Redesigning a nanobody against a bacterial guanosine-3',5'-bis(diphosphate) 3'-pyrophosphohydrolase

The starting design was a 116-residue nanobody modelled against a bacterial guanosine-3',5'-bis(diphosphate) 3'-pyrophosphohydrolase. All structures and binding effects described here were predicted by computation, and none was measured.

Target sequence: MNLERAIEIAQEAHKGVKDRGGHDYINHPIRVMHAMSNDQEKIVAILHDVVEDSDWTFERLKEEGFEDSVIESLRCVTKYSEEEDYQEFIKRAATNKIATKVKMADIEDNLDLSRLGTLTEKDLTRIEKYKKALKYLKAL

Starting nanobody: QLQLVESGGGLVQAGGSMRLSCAASGSISNYRMGWHRQAPGKQRELVAAIRGGRLKYDDSVKGRFTISRDNTKNTVYLQMNSLKVEDTAVYYCARYYPDDDEPDYWGQGTQVTVSS

Predicted complex (target, then binder):
Amino acid sequence: MNLERAIEIAQEAHKGVKDRGGHDYINHPIRVMHAMSNDQEKIVAILHDVVEDSDWTFERLKEEGFEDSVIESLRCVTKYSEEEDYQEFIKRAATNKIATKVKMADIEDNLDLSRLGTLTEKDLTRIEKYKKALKYLKAL
Amino acid sequence: QLQLVESGGGLVQAGGSMRLSCAASGSISNYRMGWHRQAPGKQRELVAAIRGGRLKYDDSVKGRFTISRDNTKNTVYLQMNSLKVEDTAVYYCARYYPDDDEPDYWGQGTQVTVSS
Repeated sequence: MNLERAIEIAQEAHKGVKDRGGHDYINHPIRVMHAMSNDQEKIVAILHDVVEDSDWTFERLKEEGFEDSVIESLRCVTKYSEEEDYQEFIKRAATNKIATKVKMADIEDNLDLSRLGTLTEKDLTRIEKYKKALKYLKAL
Repeated sequence: QLQLVESGGGLVQAGGSMRLSCAASGSISNYRMGWHRQAPGKQRELVAAIRGGRLKYDDSVKGRFTISRDNTKNTVYLQMNSLKVEDTAVYYCARYYPDDDEPDYWGQGTQVTVSS
């Protein structure tokens, strides 16, 4: 099944990485996946950071047999580069229905402060960026 | 707690080449890694970063510097070619948390001095 394979790919890509709270980073895309309604959305959710964070490419994912619609949604939730403006990235994600749903769940997970220790000034700046993006996506 | 140790710095003539290494005491696999530098009287600035297959370079070093990594040795490299006097700085290795522009660990730095 494509979902099972997507989970395996994500687990490999994020292996050994910890989040800010000291927990396994793979738990983040797993939580985002569980907020989704169907397998296509779950595949996009579990893979949403894989191309950005690893050596995986969209071409390799296509070779694994993921549908073109899944690849299109993944392009919409993957930053073009480290230099892409965050607000413009959010607007691009908003052009795709699955990408919008995944990005909203992603931002909501990142805003869950119960998994963070003491907040720094940098944390507060990041939270404000996320709140602005979520407001934009919800208004569509 | 992760330790990052830079090496390979020293004195080099303008136009020369030098390779810096950053040995990590633990795994750096799947983490964003970077090189920063601080010239005398200036703020520390990003030189290059690597995350998976994605690379970023400051405009001042594009085409001259190459960042790379060897995950089996837990080491990050910075190949510096066509060195200029303005590249003189202390070079720092860094590791980042996911989704963060600010490093969580820094090395102690290695001096690079480019003479005319």

Residues are numbered sequentially along each chain, without an antibody numbering scheme. All three binding loops met the target. In CDR1, Asn30 and Tyr31 hydrogen-bonded to the target backbone between Ala13 and Lys18, while Arg32 paired with target Glu82. In CDR2, Arg51 formed salt bridges with target Glu52 and Asp53, Arg54 reached the backbone of target Lys79 and Tyr80, and Lys56 rested on target Glu82. CDR3 laid Pro98 against target Val17 and Tyr25, set Asp99 near target Tyr25 and Asp49, and met target Arg20 with Tyr97 and Asp100. Each candidate was compared with its parent, the best design up to that point.

1. The swap D99Q, in CDR3, was expected to give a stronger binder. Asp99 had hydrogen-bonded to target Tyr25 but held its negative charge close to target Asp49. Gln99 instead lay against Asp49 and hydrogen-bonded to target His28, Asp49, Asp106 and Asn110. A neutral amide can donate hydrogen bonds to carboxylates that would repel an aspartate, which probably explained the gain. Binder Asp101 also acquired a salt bridge with target Lys129. This candidate became the parent.

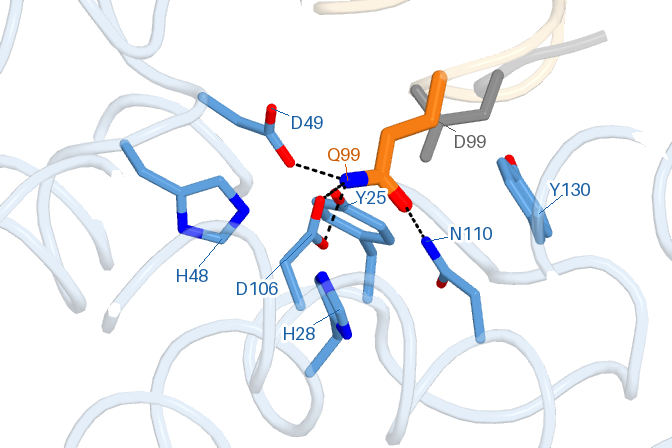
The D99Q swap, with the old side chain in gray, the new one in orange, and target residues including Tyr25, His28, Asp49, Asp106 and Asn110 in blue. Only one of the repeated predictions is pictured each time, with dashes for its possible hydrogen bonds; the text follows the consensus of the predictions, so the two can differ.

2. With D101E, also in CDR3, predicted binding stayed about the same. Glutamate kept the charge, but the longer side chain gave up the salt bridge with target Lys129 and found no lasting partner. Binder Tyr97 also lost contact with target Asp19. Neither interaction seemed to count for much, and the parent was kept.

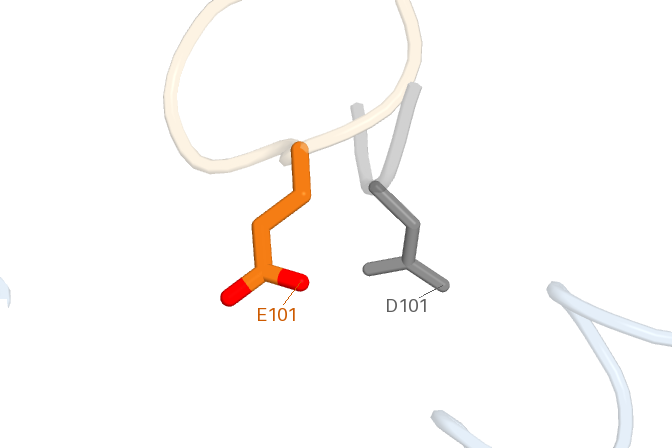
The D101E swap, with the old binder overlaid on the new pose and no target residue near enough to draw.

3. The candidate carrying K56Y/Q99H was expected to be a stronger binder. In CDR2, Lys56 had formed a salt bridge with target Glu83, whereas Tyr56 spread its ring across Glu82 and Glu83. In CDR3, His99 exchanged the glutamine's network for a place among target Tyr25, Asp49, Glu52 and Asp53, hydrogen-bonding to both aspartates. Binder Pro98 gained contact with target Lys18, while binder Asp101 lost its salt bridge. Broader packing by the rings may have outweighed the lost charge pairs, but neither swap was tested alone. Both passed into the new parent.

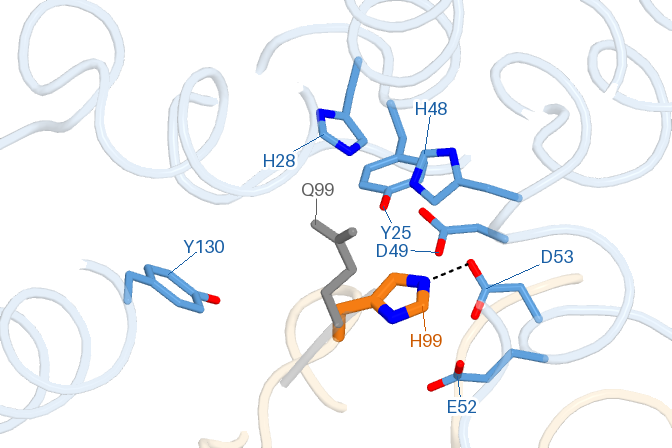
The Q99H swap among target residues including Tyr25, Asp49, Glu52 and Asp53.

4. A weaker binder was expected from the CDR3 pair P98N/D101E. Pro98 had nestled against target Val17, Lys18, Asp19 and Tyr25, and Asn98 retained only Asp19 and Tyr25. Glu101 formed a salt bridge with target Lys129, where Asp101 had merely grazed target Lys122. Since D101E had made little difference in an earlier parent, losing the proline was the likelier cause, though this remained an inference. Neither swap was kept.

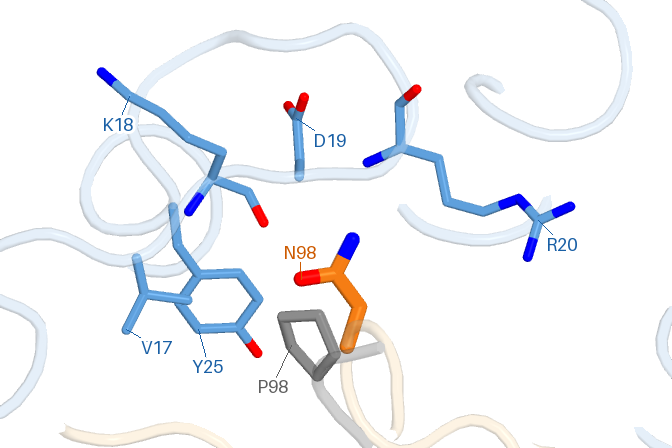
The P98N swap beside target Val17, Lys18, Asp19, Arg20 and Tyr25.

5. P98L was expected to make the nanobody a far weaker binder. The candidate could not be placed on the target with confidence, so no new contacts could explain the result. Proline is compact and restricts the backbone, and the bulkier, more flexible leucine may have disturbed the loop shape that fitted between target Val17 and Tyr25. The parent retained Pro98.

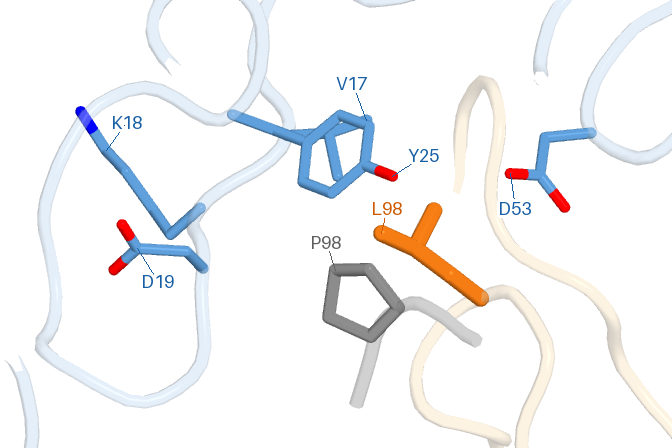
The P98L swap with target Val17, Lys18, Asp19, Tyr25 and Asp53.

6. In CDR1, Y31V produced a candidate expected to be a much weaker binder. Tyr31 had lain along target Gly16 and Val17 and hydrogen-bonded to the backbone of Lys18. Val31 kept only the contact with Val17. A small hydrophobic group apparently could not replace the reach and hydrogen bonding of tyrosine, and the swap was dropped.

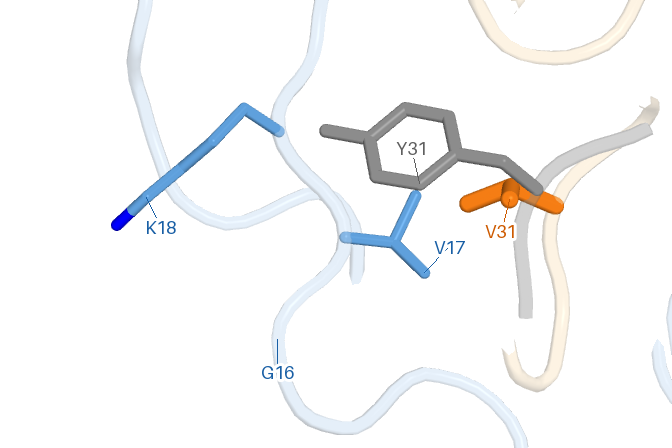
The Y31V swap next to target Gly16, Val17 and Lys18.

7. The Y97D candidate, altered in CDR3, was expected to be a weaker binder. Tyr97 had rested on target Arg20, and Asp97 still touched that residue while adding a hydrogen bond to its backbone. Nearby, however, binder His99 lost its hydrogen bonds to target Asp49 and Asp53 and engaged target His28 and Asn110, while binder Asp100 gained packing against target Arg126. The cost may have come from the missing aromatic ring or from the rearrangement around His99. Tyr97 stayed.

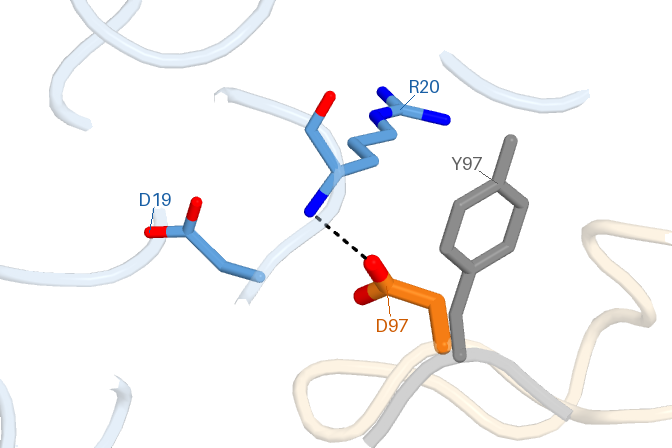
The Y97D swap alongside target Asp19 and Arg20.

8. After the CDR1 swap N30W, the design was expected to be a weaker binder. Asn30 had touched target Ala13 and hydrogen-bonded to the backbone of Lys15. Trp30 lay against target Ser54 and Asp55 instead. The large ring found another surface, but this seemingly did not repay the loss of a small, well-placed polar group. The parent was unchanged.

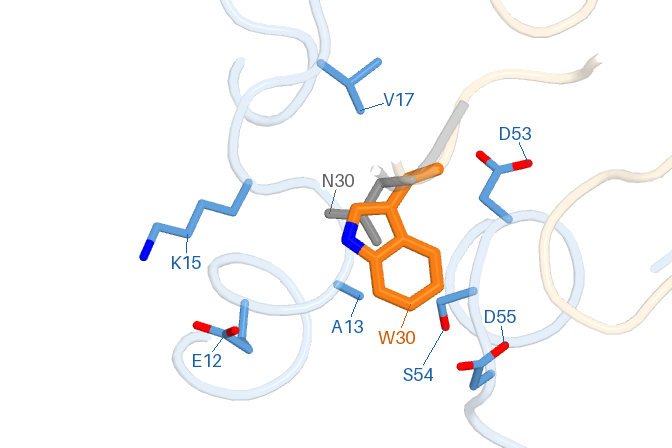
The N30W swap with target residues including Ala13, Lys15, Ser54 and Asp55.

9. Y31Q/H99Y changed CDR1 and CDR3 together, and a far weaker binder was expected. No reliable arrangement of the complex emerged, leaving the new contacts unknown. Glutamine removed the ring that had covered target Gly16 and Val17, while tyrosine may have been too large for the histidine's place beside target Asp49 and Asp53. The two effects could not be separated, and both swaps were discarded.

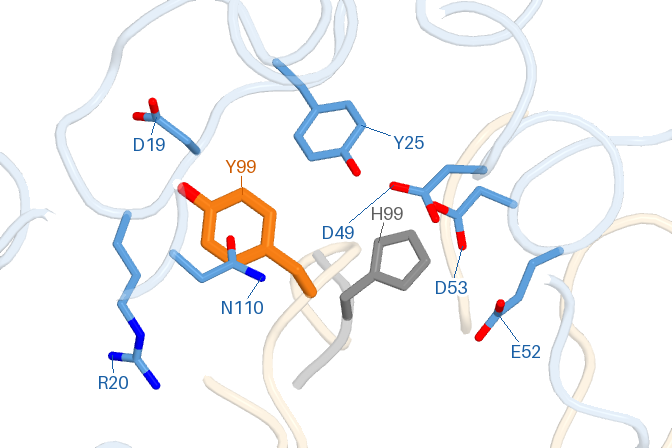
The H99Y swap with target residues including Tyr25, Asp49, Glu52 and Asp53.

10. The adjacent CDR1 swaps N30V/Y31I were expected to yield a much weaker binder. Both new side chains leaned on target Val17, and the hydrogen bonds to the backbone of target Lys15 and Lys18 disappeared. Binder Pro98 lost contact with target Lys18, although binder Asp100 gained packing against target Arg20. As with Y31V, hydrophobic contact alone seemed a poor match for a loop offering exposed backbone, but each swap's share was unknown. Neither was carried forward.

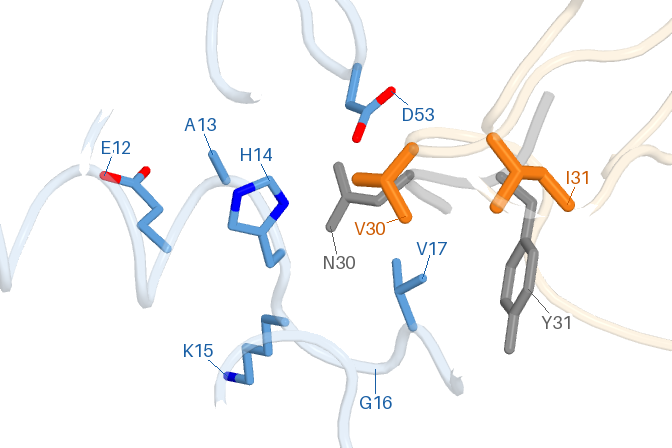
The N30V/Y31I swaps beside target residues including Ala13, Lys15, Gly16 and Val17.

11. For S29R/R54K, the expectation was a binder about as strong as the parent. Position 29, in CDR1, only brushed target Lys15 and Val17, whether serine or arginine. In CDR2, Arg54 had lain against target Glu52 and hydrogen-bonded to the backbone of Lys79 and Tyr80, whereas Lys54 scarcely reached Glu52. Binder Pro98 also lost contact with target Lys18. The contacts did not explain why these losses cost so little, and the parent stood.

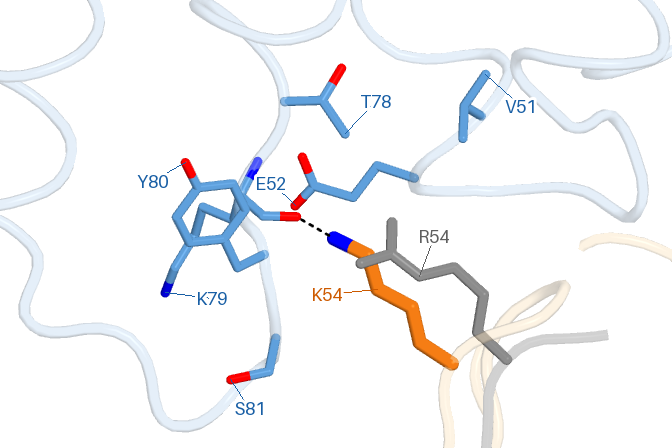
The R54K swap near target residues including Glu52, Lys79 and Tyr80.

12. D100W, in CDR3, gave what was expected to be a weaker binder. Asp100 had formed salt bridges with target Arg20, Lys122 and Arg126. Trp100 replaced them with packing against target Arg20, Leu116, Asp123 and Arg126, and binder Pro98 lost its contact with target Lys18. This basic patch appeared to favor a complementary charge over a large neutral surface, so Asp100 remained.

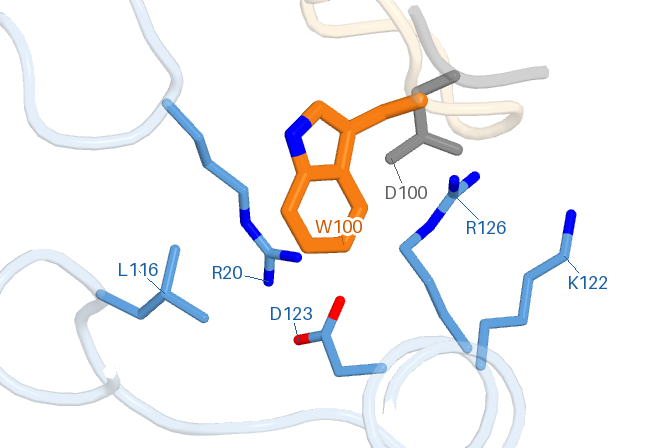
The D100W swap among target Arg20, Leu116, Lys122, Asp123 and Arg126.

13. The CDR1 swap R32A left expected binding essentially unchanged. The salt bridge from Arg32 to target Glu82 vanished, and alanine made no lasting contact. Binder Arg54 took over the pairing with Glu82, leaving the backbone of target Lys79 and Tyr80 for that of Glu52, while binder Arg51 lost its salt bridge with target Asp53. One arginine may thus have covered for another. The parent kept Arg32.

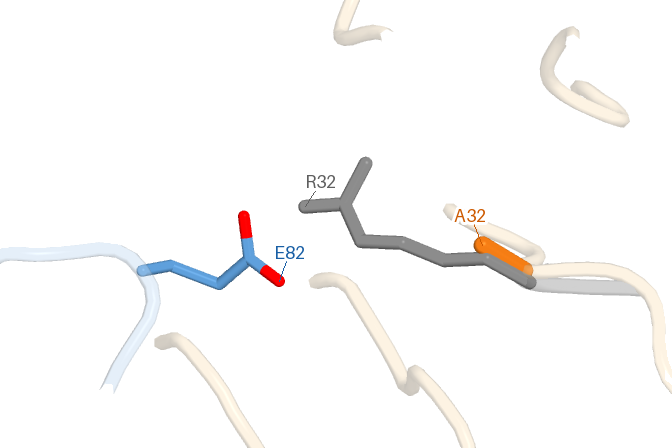
The R32A swap opposite target Glu82.

14. With R51Y in CDR2, the candidate was expected to be a weaker binder. Arg51 had lain across target Glu52 and Asp53 and formed a salt bridge with the latter. Tyr51 touched and hydrogen-bonded to Asp53 alone, and binder Arg54 lost its bond to the backbone of target Tyr80. A neutral hydroxyl was probably a poor substitute for positive charge on this acidic surface. The swap was not retained.

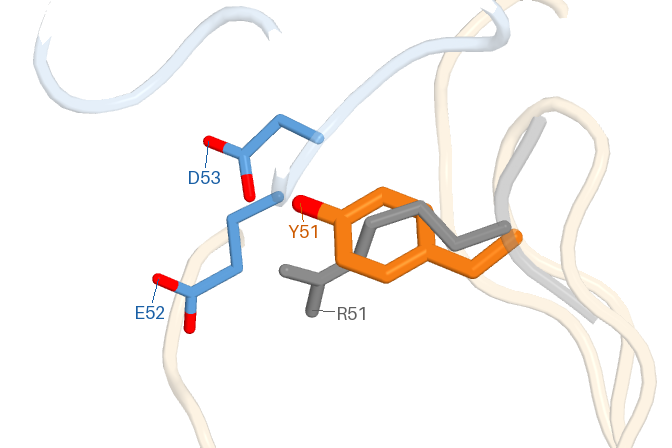
The R51Y swap facing target Glu52 and Asp53.

15. G53R, also in CDR2, was expected to make a stronger binder. Gly53, lacking a side chain, had only skimmed target Ser54 and Asp55. Arg53 extended along target Asp55 and Thr57. Filling this unused space probably helped, and the positive charge may have suited the acidic surroundings, although Arg53 showed no salt bridge. This candidate replaced the parent.

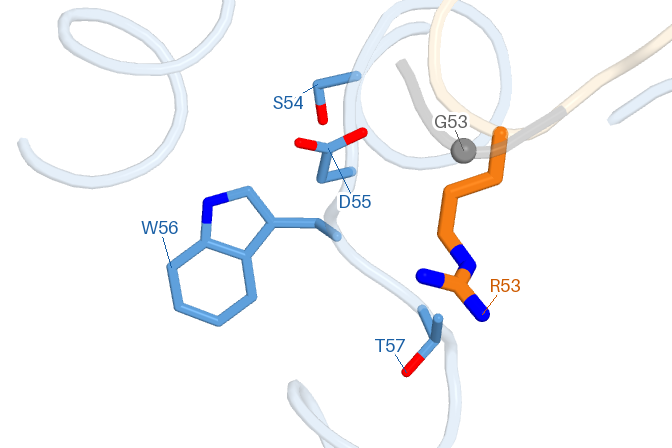
The G53R swap beside target Ser54, Asp55, Trp56 and Thr57.

The best design was candidate 15, which differed from the start by G53R/K56Y/D99H, position 99 having passed through glutamine. It was expected to be a far stronger binder than the starting nanobody, although its interface was predicted with only moderate confidence.

Final nanobody: QLQLVESGGGLVQAGGSMRLSCAASGSISNYRMGWHRQAPGKQRELVAAIRGRRLYYDDSVKGRFTISRDNTKNTVYLQMNSLKVEDTAVYYCARYYPHDDEPDYWGQGTQVTVSS

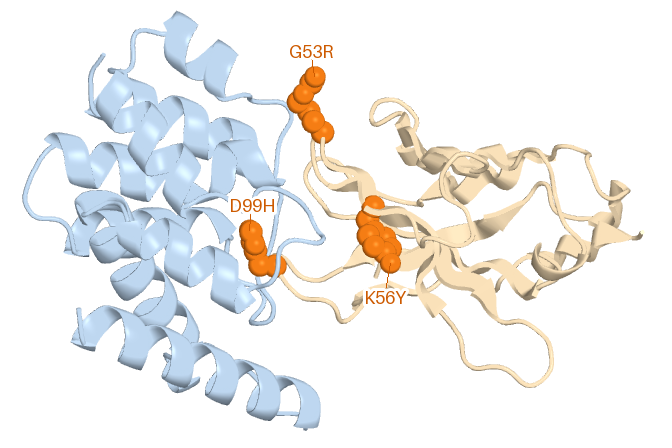
The whole final complex, with the target in pale blue, the binder in pale orange, and side chains that differ from the start as orange spheres.

Taken together, the predictions favored a binder that fitted closely along the target loop from Lys15 to Arg20. Binder Tyr31 and Pro98 were the most sensitive to single swaps, the first apparently supplying a ring and a hydrogen bond to the target backbone, and the second a compact, rigid shape. A small polar residue at binder position 30 and an aromatic one at 97 supported them. Elsewhere the preferences largely followed charge: aspartate at 100 for the basic patch around target Arg20 and Arg126, arginines at 51 and 53 for the acidic stretch from target Glu52 to Asp55, and a hydrogen-bond donor at 99 beside target Asp49. Glutamine served there, and histidine did better when accompanied by Tyr56. Binder positions 29, 32, 54 and 101 tolerated swaps without benefit. The changes to avoid, by these predictions, were an acid at 97 or 99, an aliphatic residue at 31, tryptophan at 30 or 100, and loss of either the proline at 98 or the positive charge at 51.